# Side-chain changes in a minibinder against a DUF6879 protein

The target was a bacterial DUF6879 domain-containing protein, or possibly one domain of it.

Target sequence: MNEISDDEFERLLTEFEHSSDHLETRDAYGTAVELPHMAQWAAGEPDDLEWLQGWCSTLGEHIAAGRSVRRARIVSEPLSDYQRWSHSIADPMVAAGEDIRWVPRRLVSSIGIPGNDFYLFDDRAVVFLHYAGNGLGTAKTISSDLHDIALCRNAFESVWALAIPHREYQPV

Starting binder, 77 residues: MSKLRLLRRILKYIKEFPPDDPHLKEAKKVLFRGIYNFIKDMSLEEFKEFIKRELPEEYDEDIVEEAYRDFKEIKER

Co-folded model of the target and the binder:
Amino acid sequence: MNEISDDEFERLLTEFEHSSDHLETRDAYGTAVELPHMAQWAAGEPDDLEWLQGWCSTLGEHIAAGRSVRRARIVSEPLSDYQRWSHSIADPMVAAGEDIRWVPRRLVSSIGIPGNDFYLFDDRAVVFLHYAGNGLGTAKTISSDLHDIALCRNAFESVWALAIPHREYQPV
Amino acid sequence: MSKLRLLRRILKYIKEFPPDDPHLKEAKKVLFRGIYNFIKDMSLEEFKEFIKRELPEEYDEDIVEEAYRDFKEIKER
Repeated sequence: MNEISDDEFERLLTEFEHSSDHLETRDAYGTAVELPHMAQWAAGEPDDLEWLQGWCSTLGEHIAAGRSVRRARIVSEPLSDYQRWSHSIADPMVAAGEDIRWVPRRLVSSIGIPGNDFYLFDDRAVVFLHYAGNGLGTAKTISSDLHDIALCRNAFESVWALAIPHREYQPV
Repeated sequence: MSKLRLLRRILKYIKEFPPDDPHLKEAKKVLFRGIYNFIKDMSLEEFKEFIKRELPEEYDEDIVEEAYRDFKEIKER
């Protein structure tokens, strides 16, 4: 198990050569930087989403370079508060070129997926994202094992085939 | 959003995140701002009884007392 730092992960997110395929499987995450923004949403306060601008800029660079950035979100319906918020703020990333798609969990019962969320970069490296029970990120581990790559490739494509593009997905 | 949903979120955040996290502190300020007029005149005892009645599954005395202390600090500003 090869744990990587946050800095190394950020480098992978910015410097992959061809593709980043990200599978998300949780109904909620405890990402501390998101807490004030989700609080604004819950309280009905406007959010101009400027805090997303750095990621949107990185997306723009990837798209200009001809790279693919895909995000598949497996969700339980009715959506959790986290995923309702997440859905409500996705437009800037989609406009910047991230292909964000949603898949109700009931549709993926028969798909073999890894036990963890992951990023698959360039079909050569998998980063597994580890979370505590409350959704706090605890570690990231990288693998270039061909079995891990094949597992994640097959899982991602099987989920992706059922996933609904963000602009077509109507949250329930 | 109902005031009860915001209050439930406050209690959940206090339970689940480190109390010194600056993002948690900012999130609490936002949430308490949204319910300020609802709870501003409650004593601690009234607040506890309200949570026991309306949010019994979220009731934990230490967490509820921490929420009240956080609210009092925000109210004084």

The site centred on a helical stretch of the target, running from Ala32 to Ala43 and rich in small or nonpolar side chains. Around it lay the acidic Glu45 and Asp81 and the loop residues Gly30, Asn134 and Leu136. The binder faced this surface with its first two helices and the loop between them.

All structures and binding outcomes here were computed, not measured. Each mutant was made from, and compared with, the best design up to that point, called the reference. The starting binder was the first reference.

## Lysine in place of Tyr13

With lysine in place of Tyr13, predicted affinity declined sharply from the reference. The tyrosine, in the binder's first helix, had rested against target Leu35, whereas the mutant could not be placed reliably on the target. A flexible, charged side chain was probably a poor substitute for an aromatic ring beside a leucine. The change was discarded.

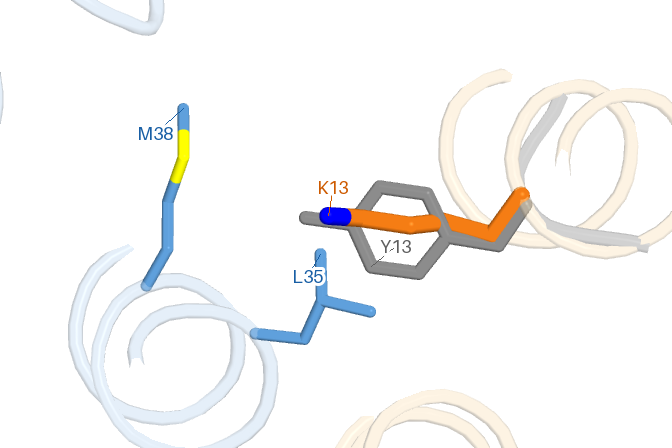
Lysine in place of Tyr13, laid onto the earlier design's pose near target Leu35 and Met38, with the old side chain gray, the new one orange and target residues blue. Only one of the repeated predictions is pictured each time, with dashes for its possible hydrogen bonds; the discussion ignores those that don't recur across predictions.

## Methionine in place of Leu24

Modelled binding went down steeply with methionine in place of Leu24. This second-helix leucine had only grazed target Leu35, and the mutant's position was uncertain. So slight a contact did not explain the loss, although branched leucine may have supported the binder's own packing better than flexible methionine. Leucine was retained.

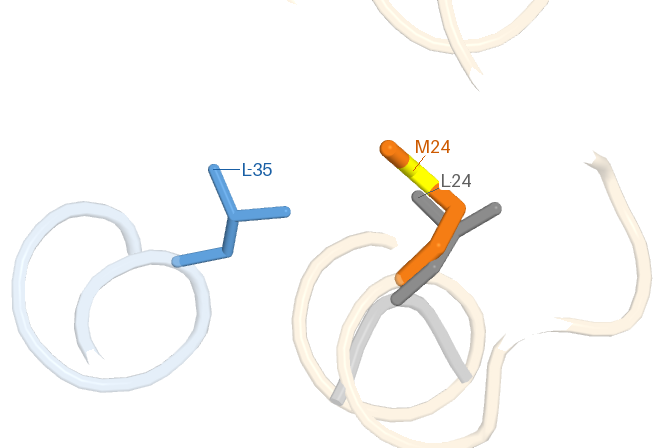
Methionine in place of Leu24, beside target Leu35.

## Leucine in place of His23

With leucine in place of His23, the binder was predicted to underperform the reference by a wide margin. The histidine had reached from the binder's loop to target Ala32, Val33 and Pro36, but no dependable complex emerged for the mutant. These nonpolar neighbours might have seemed suited to leucine, so shape or loop conformation perhaps mattered more than hydrophobicity. The reference stood.

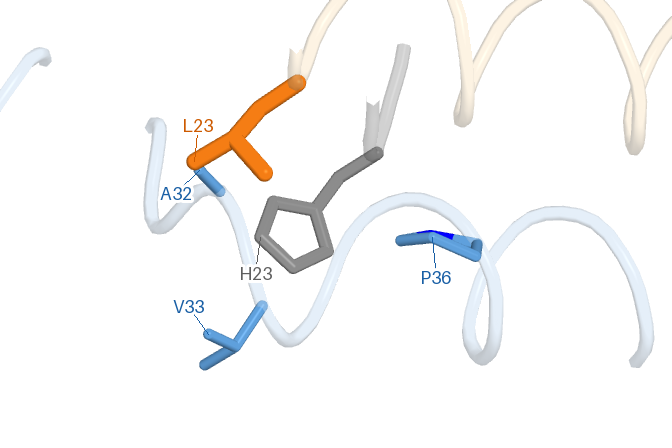
Leucine in place of His23, with target Ala32, Val33 and Pro36.

## Alanine in place of Ser2, valine in place of Arg9, isoleucine in place of Val30

These three changes together greatly reduced predicted binding. Binder Ser2 had made no lasting target contact, Arg9 had touched target Ala42 and formed a salt bridge with Asp81, and Val30 had lain against target Ala39 and Gln40. The mutant had no trustworthy binding mode and was set aside. Losing the salt bridge was a plausible cause, but the combination isolated no single change.

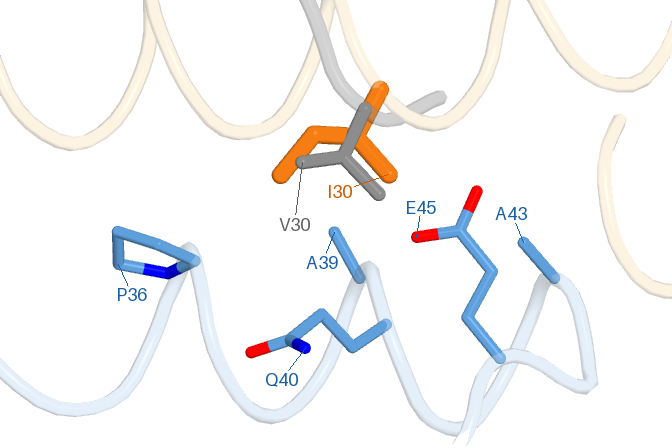
Isoleucine in place of Val30, with target Pro36, Ala39, Gln40, Ala43 and Glu45.

## Alanine in place of Leu6

Alanine in place of Leu6 left a large predicted advantage with the reference. The first-helix leucine had covered target Ala42 and Ala43, and with it shortened the complex could not be modelled with confidence. Alanines offer little reach of their own, so in this background the binder probably needed the longer side chain to meet them. The change was not adopted.

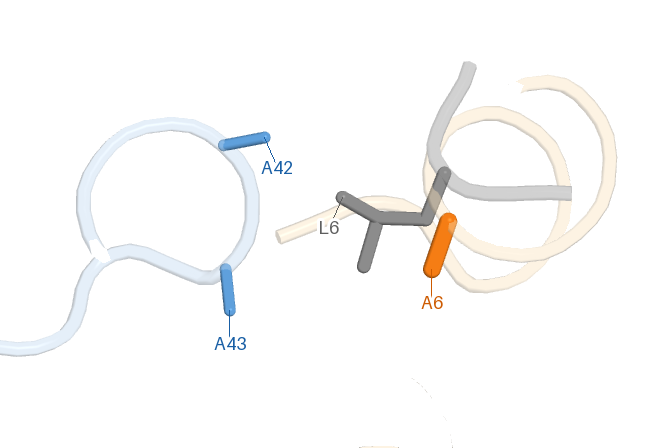
Alanine in place of Leu6, opposite target Ala42 and Ala43.

## Valine in place of Arg9, methionine in place of Lys72

Predicted affinity declined with valine at 9 and methionine at 72. Lys72, in the binder's fourth helix, had no persistent contact with the target, while Arg9 had supplied the only salt bridge to target Asp81. The mutant's placement was doubtful. Leaving that acid without a partner was the likelier cause, though the methionine could not be excluded. Neither change was kept.

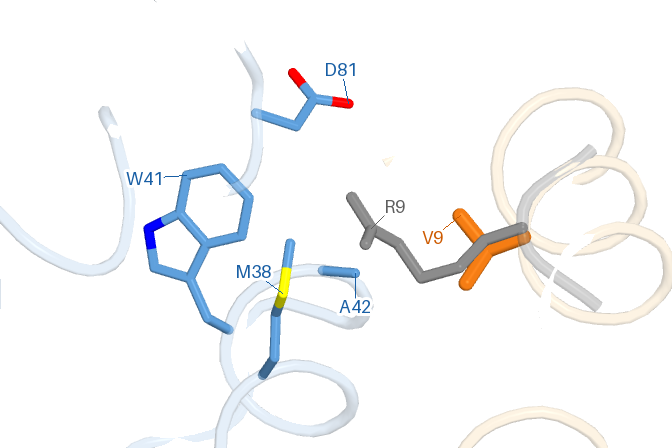
Valine in place of Arg9, with target Met38, Trp41, Ala42 and Asp81.

## Phenylalanine in place of Tyr13, isoleucine in place of Val30

Computed binding went down with phenylalanine at 13 and isoleucine at 30. Phenylalanine preserved the contact with target Leu35, and isoleucine added target Pro36 to valine's contacts with Ala39 and Gln40. Binder Arg9 also settled against target Asp81. These contacts did not account for the decline. The missing tyrosine hydroxyl may have mattered, but it was not tested alone, and the reference was unchanged.

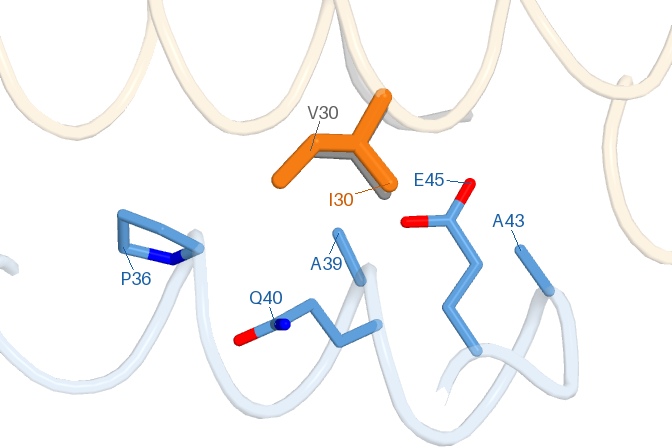
Isoleucine in place of Val30, near target Pro36, Ala39, Gln40, Ala43 and Glu45.

## Phenylalanine in place of Leu31

With phenylalanine in place of Leu31, the binder fell far short of the reference in predicted binding. The second-helix leucine had met target Ala39, whereas the mutant gave no credible docking arrangement. A large, rigid ring may have crowded a close approach to the target helix or disturbed the binder's core. Leucine stayed.

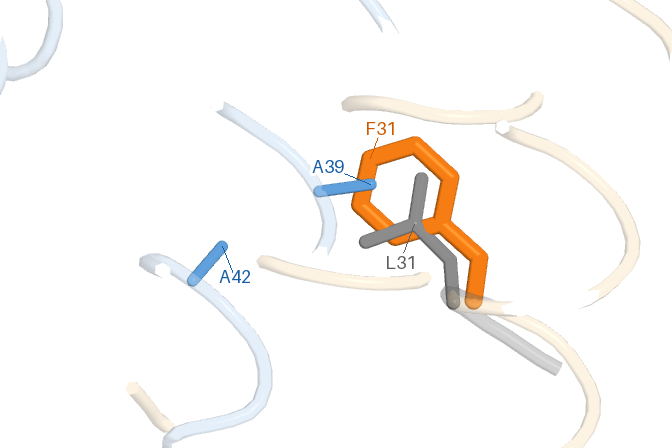
Phenylalanine in place of Leu31, with target Ala39 and Ala42.

## Alanine in place of Ser2 and Leu6, tyrosine in place of Phe17

This triple mutant severely reduced modelled binding. Binder Ser2 had been largely clear of the target, Leu6 had covered target Ala42 and Ala43, and Phe17 in the loop had touched target Gly30, Leu35 and Leu136. No reliable complex was obtained, and the mutant was dropped. Because alanine at 6 had been similarly damaging alone, the result said little about the other changes.

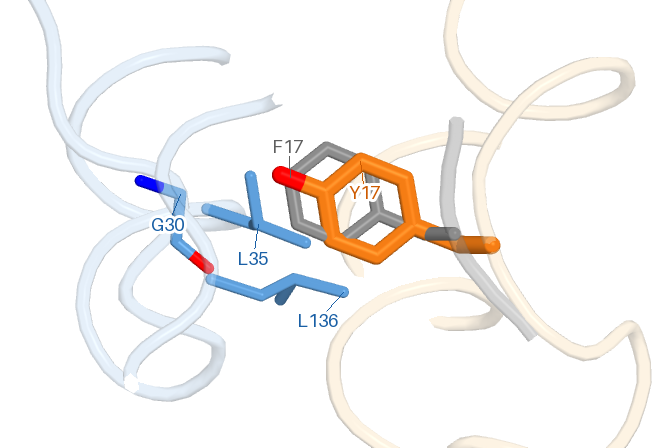
Tyrosine in place of Phe17, with target Gly30, Leu35 and Leu136.

## Alanine in place of Leu6, isoleucine in place of Val30, tryptophan in place of Ile74

Between this triple mutant and the reference, the predicted advantage went to the mutant. Ala6 only brushed target Ala42 and Ala43, while Ile30 reached target Pro36 as well as Ala39 and Gln40. Position 74, in the fourth helix, had no regular target contact before or after.

Other contacts rearranged. Binder Arg5 now lay against target Trp41 and Ala42, and binder Arg8 formed a salt bridge with target Asp81. Binder Met1 left target Ala42, and binder Phe17 left target Leu136. A reseating of the first helix may have compensated for the shorter residue at 6, but no one change could be credited. All three were carried into the new reference.

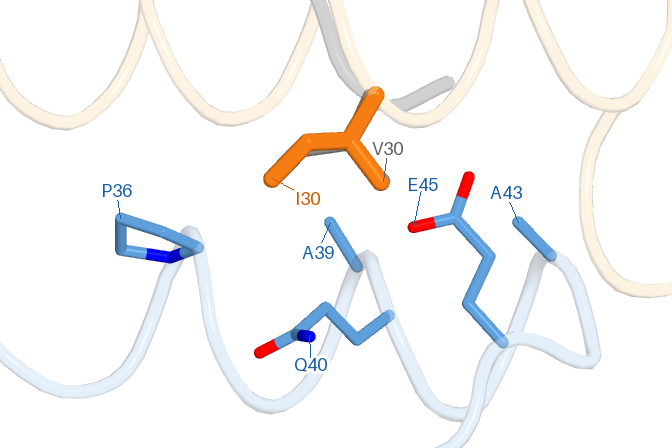
Isoleucine in place of Val30, alongside target Pro36, Ala39, Gln40, Ala43 and Glu45.

## Valine in place of Arg9

With valine in place of Arg9 as the sole change, predicted affinity improved greatly over the reference. The arginine had touched target Met38 and Ala42 and formed a salt bridge with Asp81. Valine gave up the bridge and the Met38 contact, sitting against target Ala42 and Asp81.

This change had earlier appeared in weaker mutants, but binder Arg8 now also paired with target Asp81. Arg9 had probably become redundant, allowing a compact side chain to fit better without leaving the acid unpartnered. This mutant became the reference.

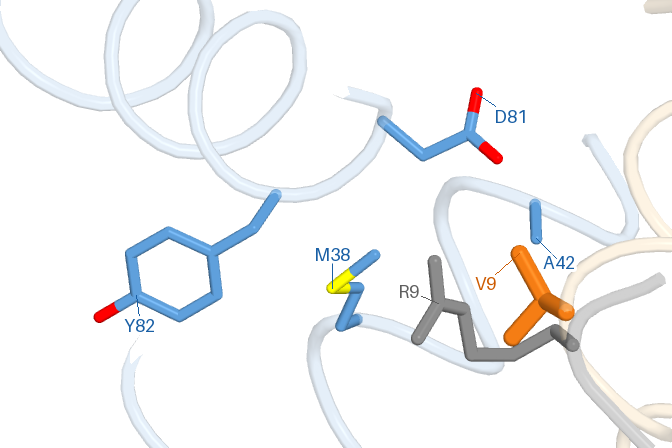
Valine in place of Arg9, with target Met38, Ala42, Asp81 and Tyr82.

## Tyrosine in place of Phe17

Predicted binding stayed put with tyrosine in place of Phe17. The loop ring kept its contacts with target Gly30 and Leu35 and added Leu136. The extra hydroxyl appeared to be tolerated, but the added contact brought no evident benefit, and phenylalanine was retained.

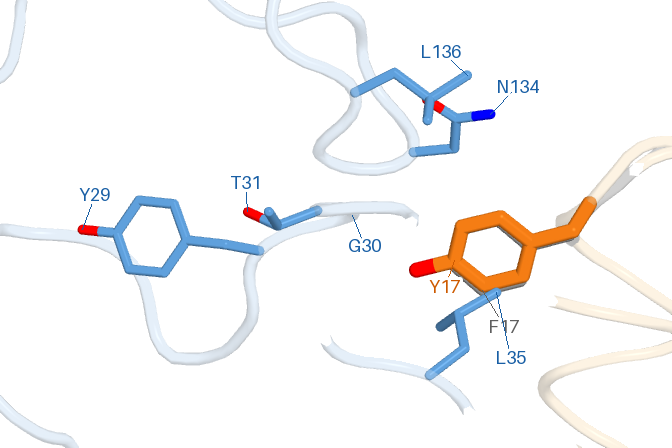
Tyrosine in place of Phe17, with target Tyr29, Gly30, Thr31, Leu35, Asn134 and Leu136.

## Glutamate in place of Arg5, alanine in place of Ile30, histidine in place of Arg33

With these three changes, the binder was predicted to underperform the reference badly. Binder Arg5 had lain against target Trp41 and Ala42, Ile30 had spanned target Pro36, Ala39 and Gln40, and Arg33 had formed a salt bridge with target Glu45. The mutant's position was unresolved. Reversing a charge near an acidic surface, shrinking a nonpolar contact and substituting a short, mostly neutral histidine could each have contributed. None was kept.

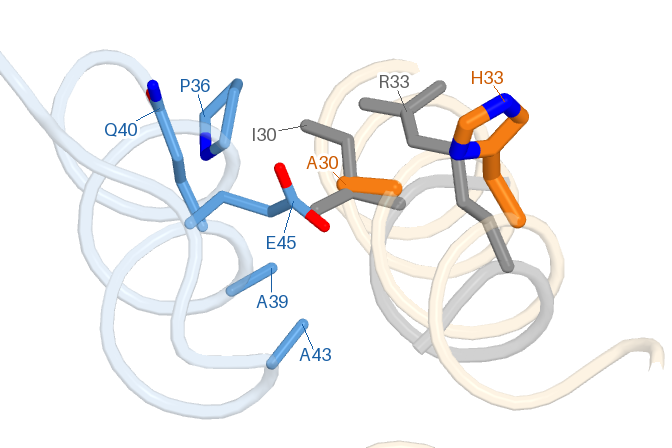
Alanine in place of Ile30 and histidine in place of Arg33, with target Pro36, Ala39, Gln40, Ala43 and Glu45.

## Leucine in place of Asp21, glycine in place of His23

This pair of loop changes improved predicted binding. Asp21 had scarcely reached target Ala32, whereas leucine lay against target Leu35 and Leu136. His23 had covered target Ala32, Val33 and Pro36, whereas glycine only skimmed Ala32, Leu35 and Pro36. Binder Pro18 also gained contact with target Leu136.

The loop's contacts thus shifted toward the target's leucines, which suit a nonpolar partner better than a carboxylate. Glycine may have let the loop adjust in a way that leucine at 23 had not, although the two changes were not separated. Both entered the new reference.

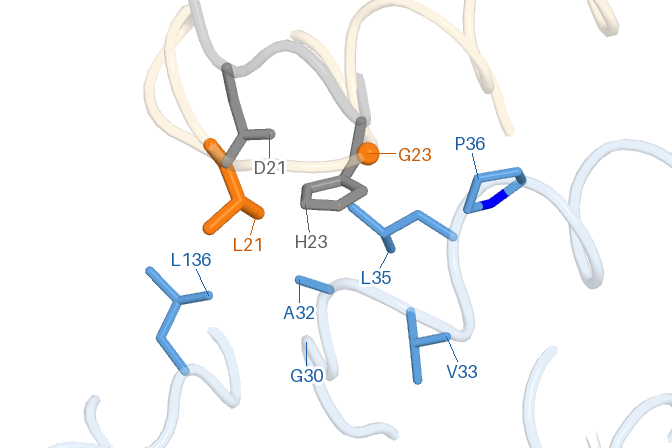
Leucine in place of Asp21 and glycine in place of His23, with target Gly30, Ala32, Val33, Leu35, Pro36 and Leu136.

## Tyrosine in place of Phe17, in the altered loop

Tyrosine in place of Phe17 tied with the reference in modelled binding. Phenylalanine now touched target Gly30, Leu35, Asn134 and Leu136, and tyrosine kept all but Asn134. The ring common to both residues probably did the useful work. The reference was retained.

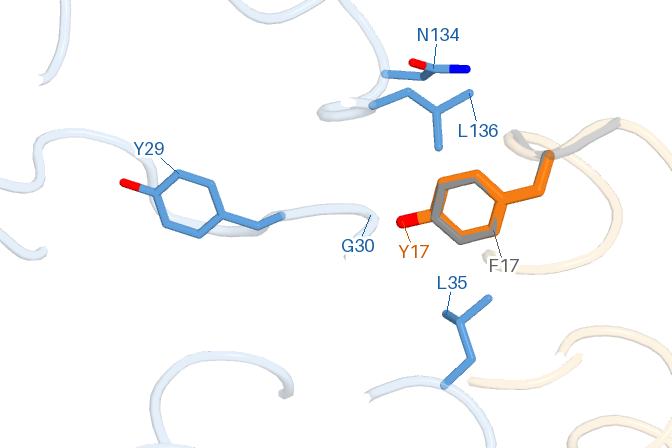
Tyrosine in place of Phe17, with target Tyr29, Gly30, Leu35, Asn134 and Leu136.

## Alanine in place of Ser2, tyrosine in place of Phe17

Predicted affinity showed no real departure from the reference with alanine at 2 and tyrosine at 17. Either residue at 2 made only glancing contact with target Ala42, and tyrosine again lost target Asn134. Binder Arg5 gained a hydrogen bond to the backbone of target Ala42, without apparent net benefit. The changes were not adopted.

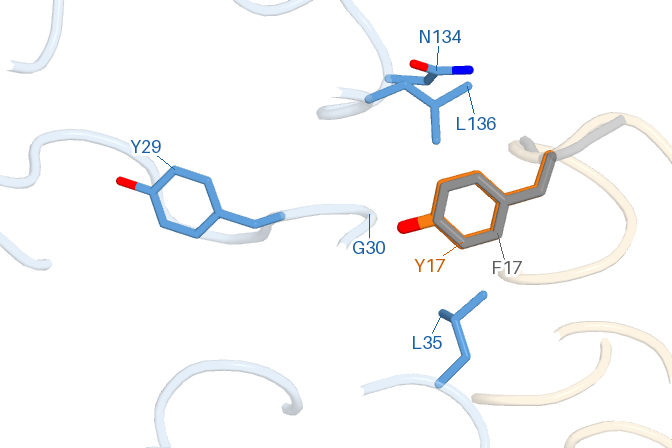
Tyrosine in place of Phe17, near target Tyr29, Gly30, Leu35, Asn134 and Leu136.

## Tyrosine in place of Phe17, leucine in place of Lys75

Computed binding held level with tyrosine at 17 and leucine at 75. This time tyrosine preserved all of phenylalanine's contacts, including target Asn134, suggesting that this contact mattered little. Position 75, in the fourth helix, did not engage the target as either residue. The reference stood.

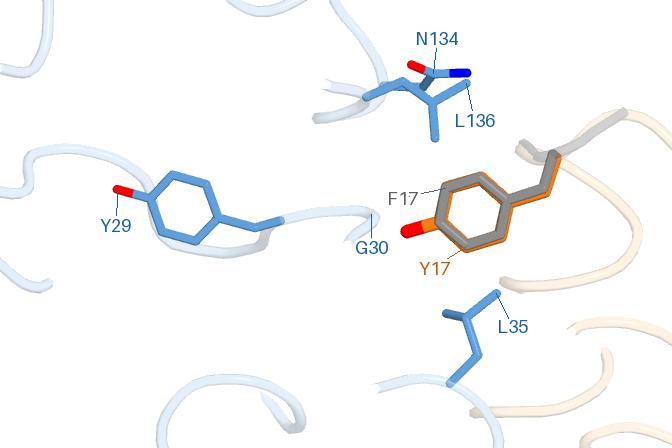
Tyrosine in place of Phe17, among target Tyr29, Gly30, Leu35, Asn134 and Leu136.

## Alanine in place of Ser2, asparagine in place of Lys12, tyrosine in place of Phe17

With these three changes, the binder was predicted to match the reference. Position 2 remained at the fringe of target Ala42, and neither residue at 12 held a target contact. Tyrosine kept target Gly30, Leu35 and Leu136 but not Asn134. The main interface was little altered, and the changes were not carried forward.

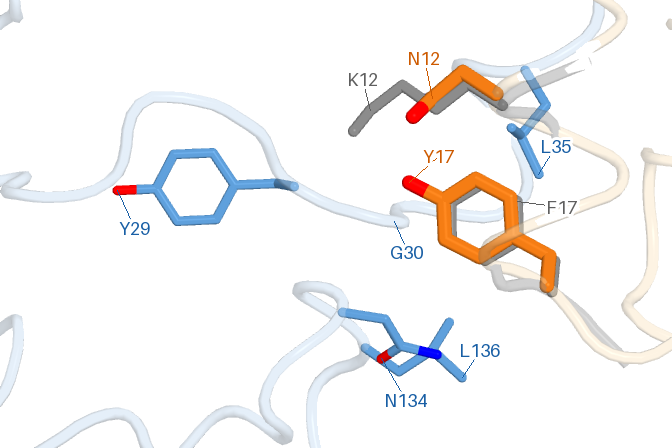
Tyrosine in place of Phe17 and asparagine in place of Lys12, with target Tyr29, Gly30, Leu35, Asn134 and Leu136.

## The resulting design and the target's preferences

The best design was the one that introduced Leu21 and Gly23, and it also carried Ala6, Val9, Ile30 and Trp74. Its interface was modelled with confidence, and its predicted binding far exceeded that of the starting binder.

Final sequence: MSKLRALRVILKYIKEFPPDLPGLKEAKKILFRGIYNFIKDMSLEEFKEFIKRELPEEYDEDIVEEAYRDFKEWKER

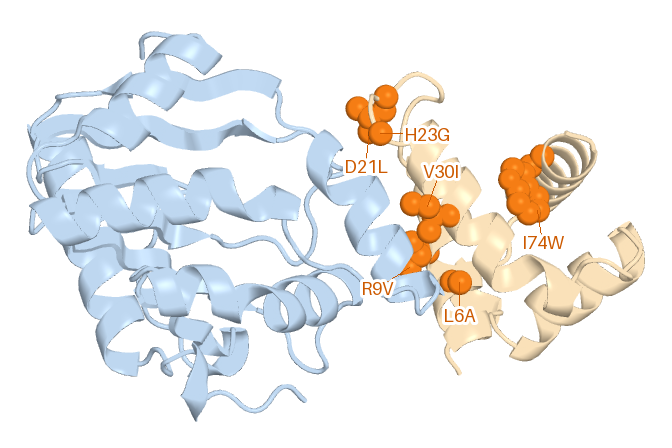
The whole final complex, with the target pale blue, the binder pale orange and the side chains that differ from the start as orange spheres.

The predictions favored a nonpolar cover over target Leu35 and Leu136, formed by binder Tyr13, Phe17, Pro18, Leu21, Leu24 and Ala27. Position 17 accepted phenylalanine or tyrosine. Position 13 did best with tyrosine, which in the final model also hydrogen-bonded to the backbone of target Leu35. Along the target helix, aliphatic side chains were favored: Ile30 over target Pro36, Ala39 and Gln40, Leu31 against Ala39, and Val9 against Ala42.

At the margins, the favored design paired binder Arg8 with target Asp81 and Arg33 with target Glu45. Binder Arg5 hydrogen-bonded to the backbone of target Trp41, and the backbone of binder Glu16 to target Asn134.

The predictions disfavored lysine at 13, leucine at 23, methionine at 24 and phenylalanine at 31, as well as changing Arg5, Ile30 and Arg33 together to glutamate, alanine and histidine. Smaller residues at 6 and 9 were favored only in designs where Arg5 and Arg8 also engaged the target, so shortening either without that support appeared best avoided.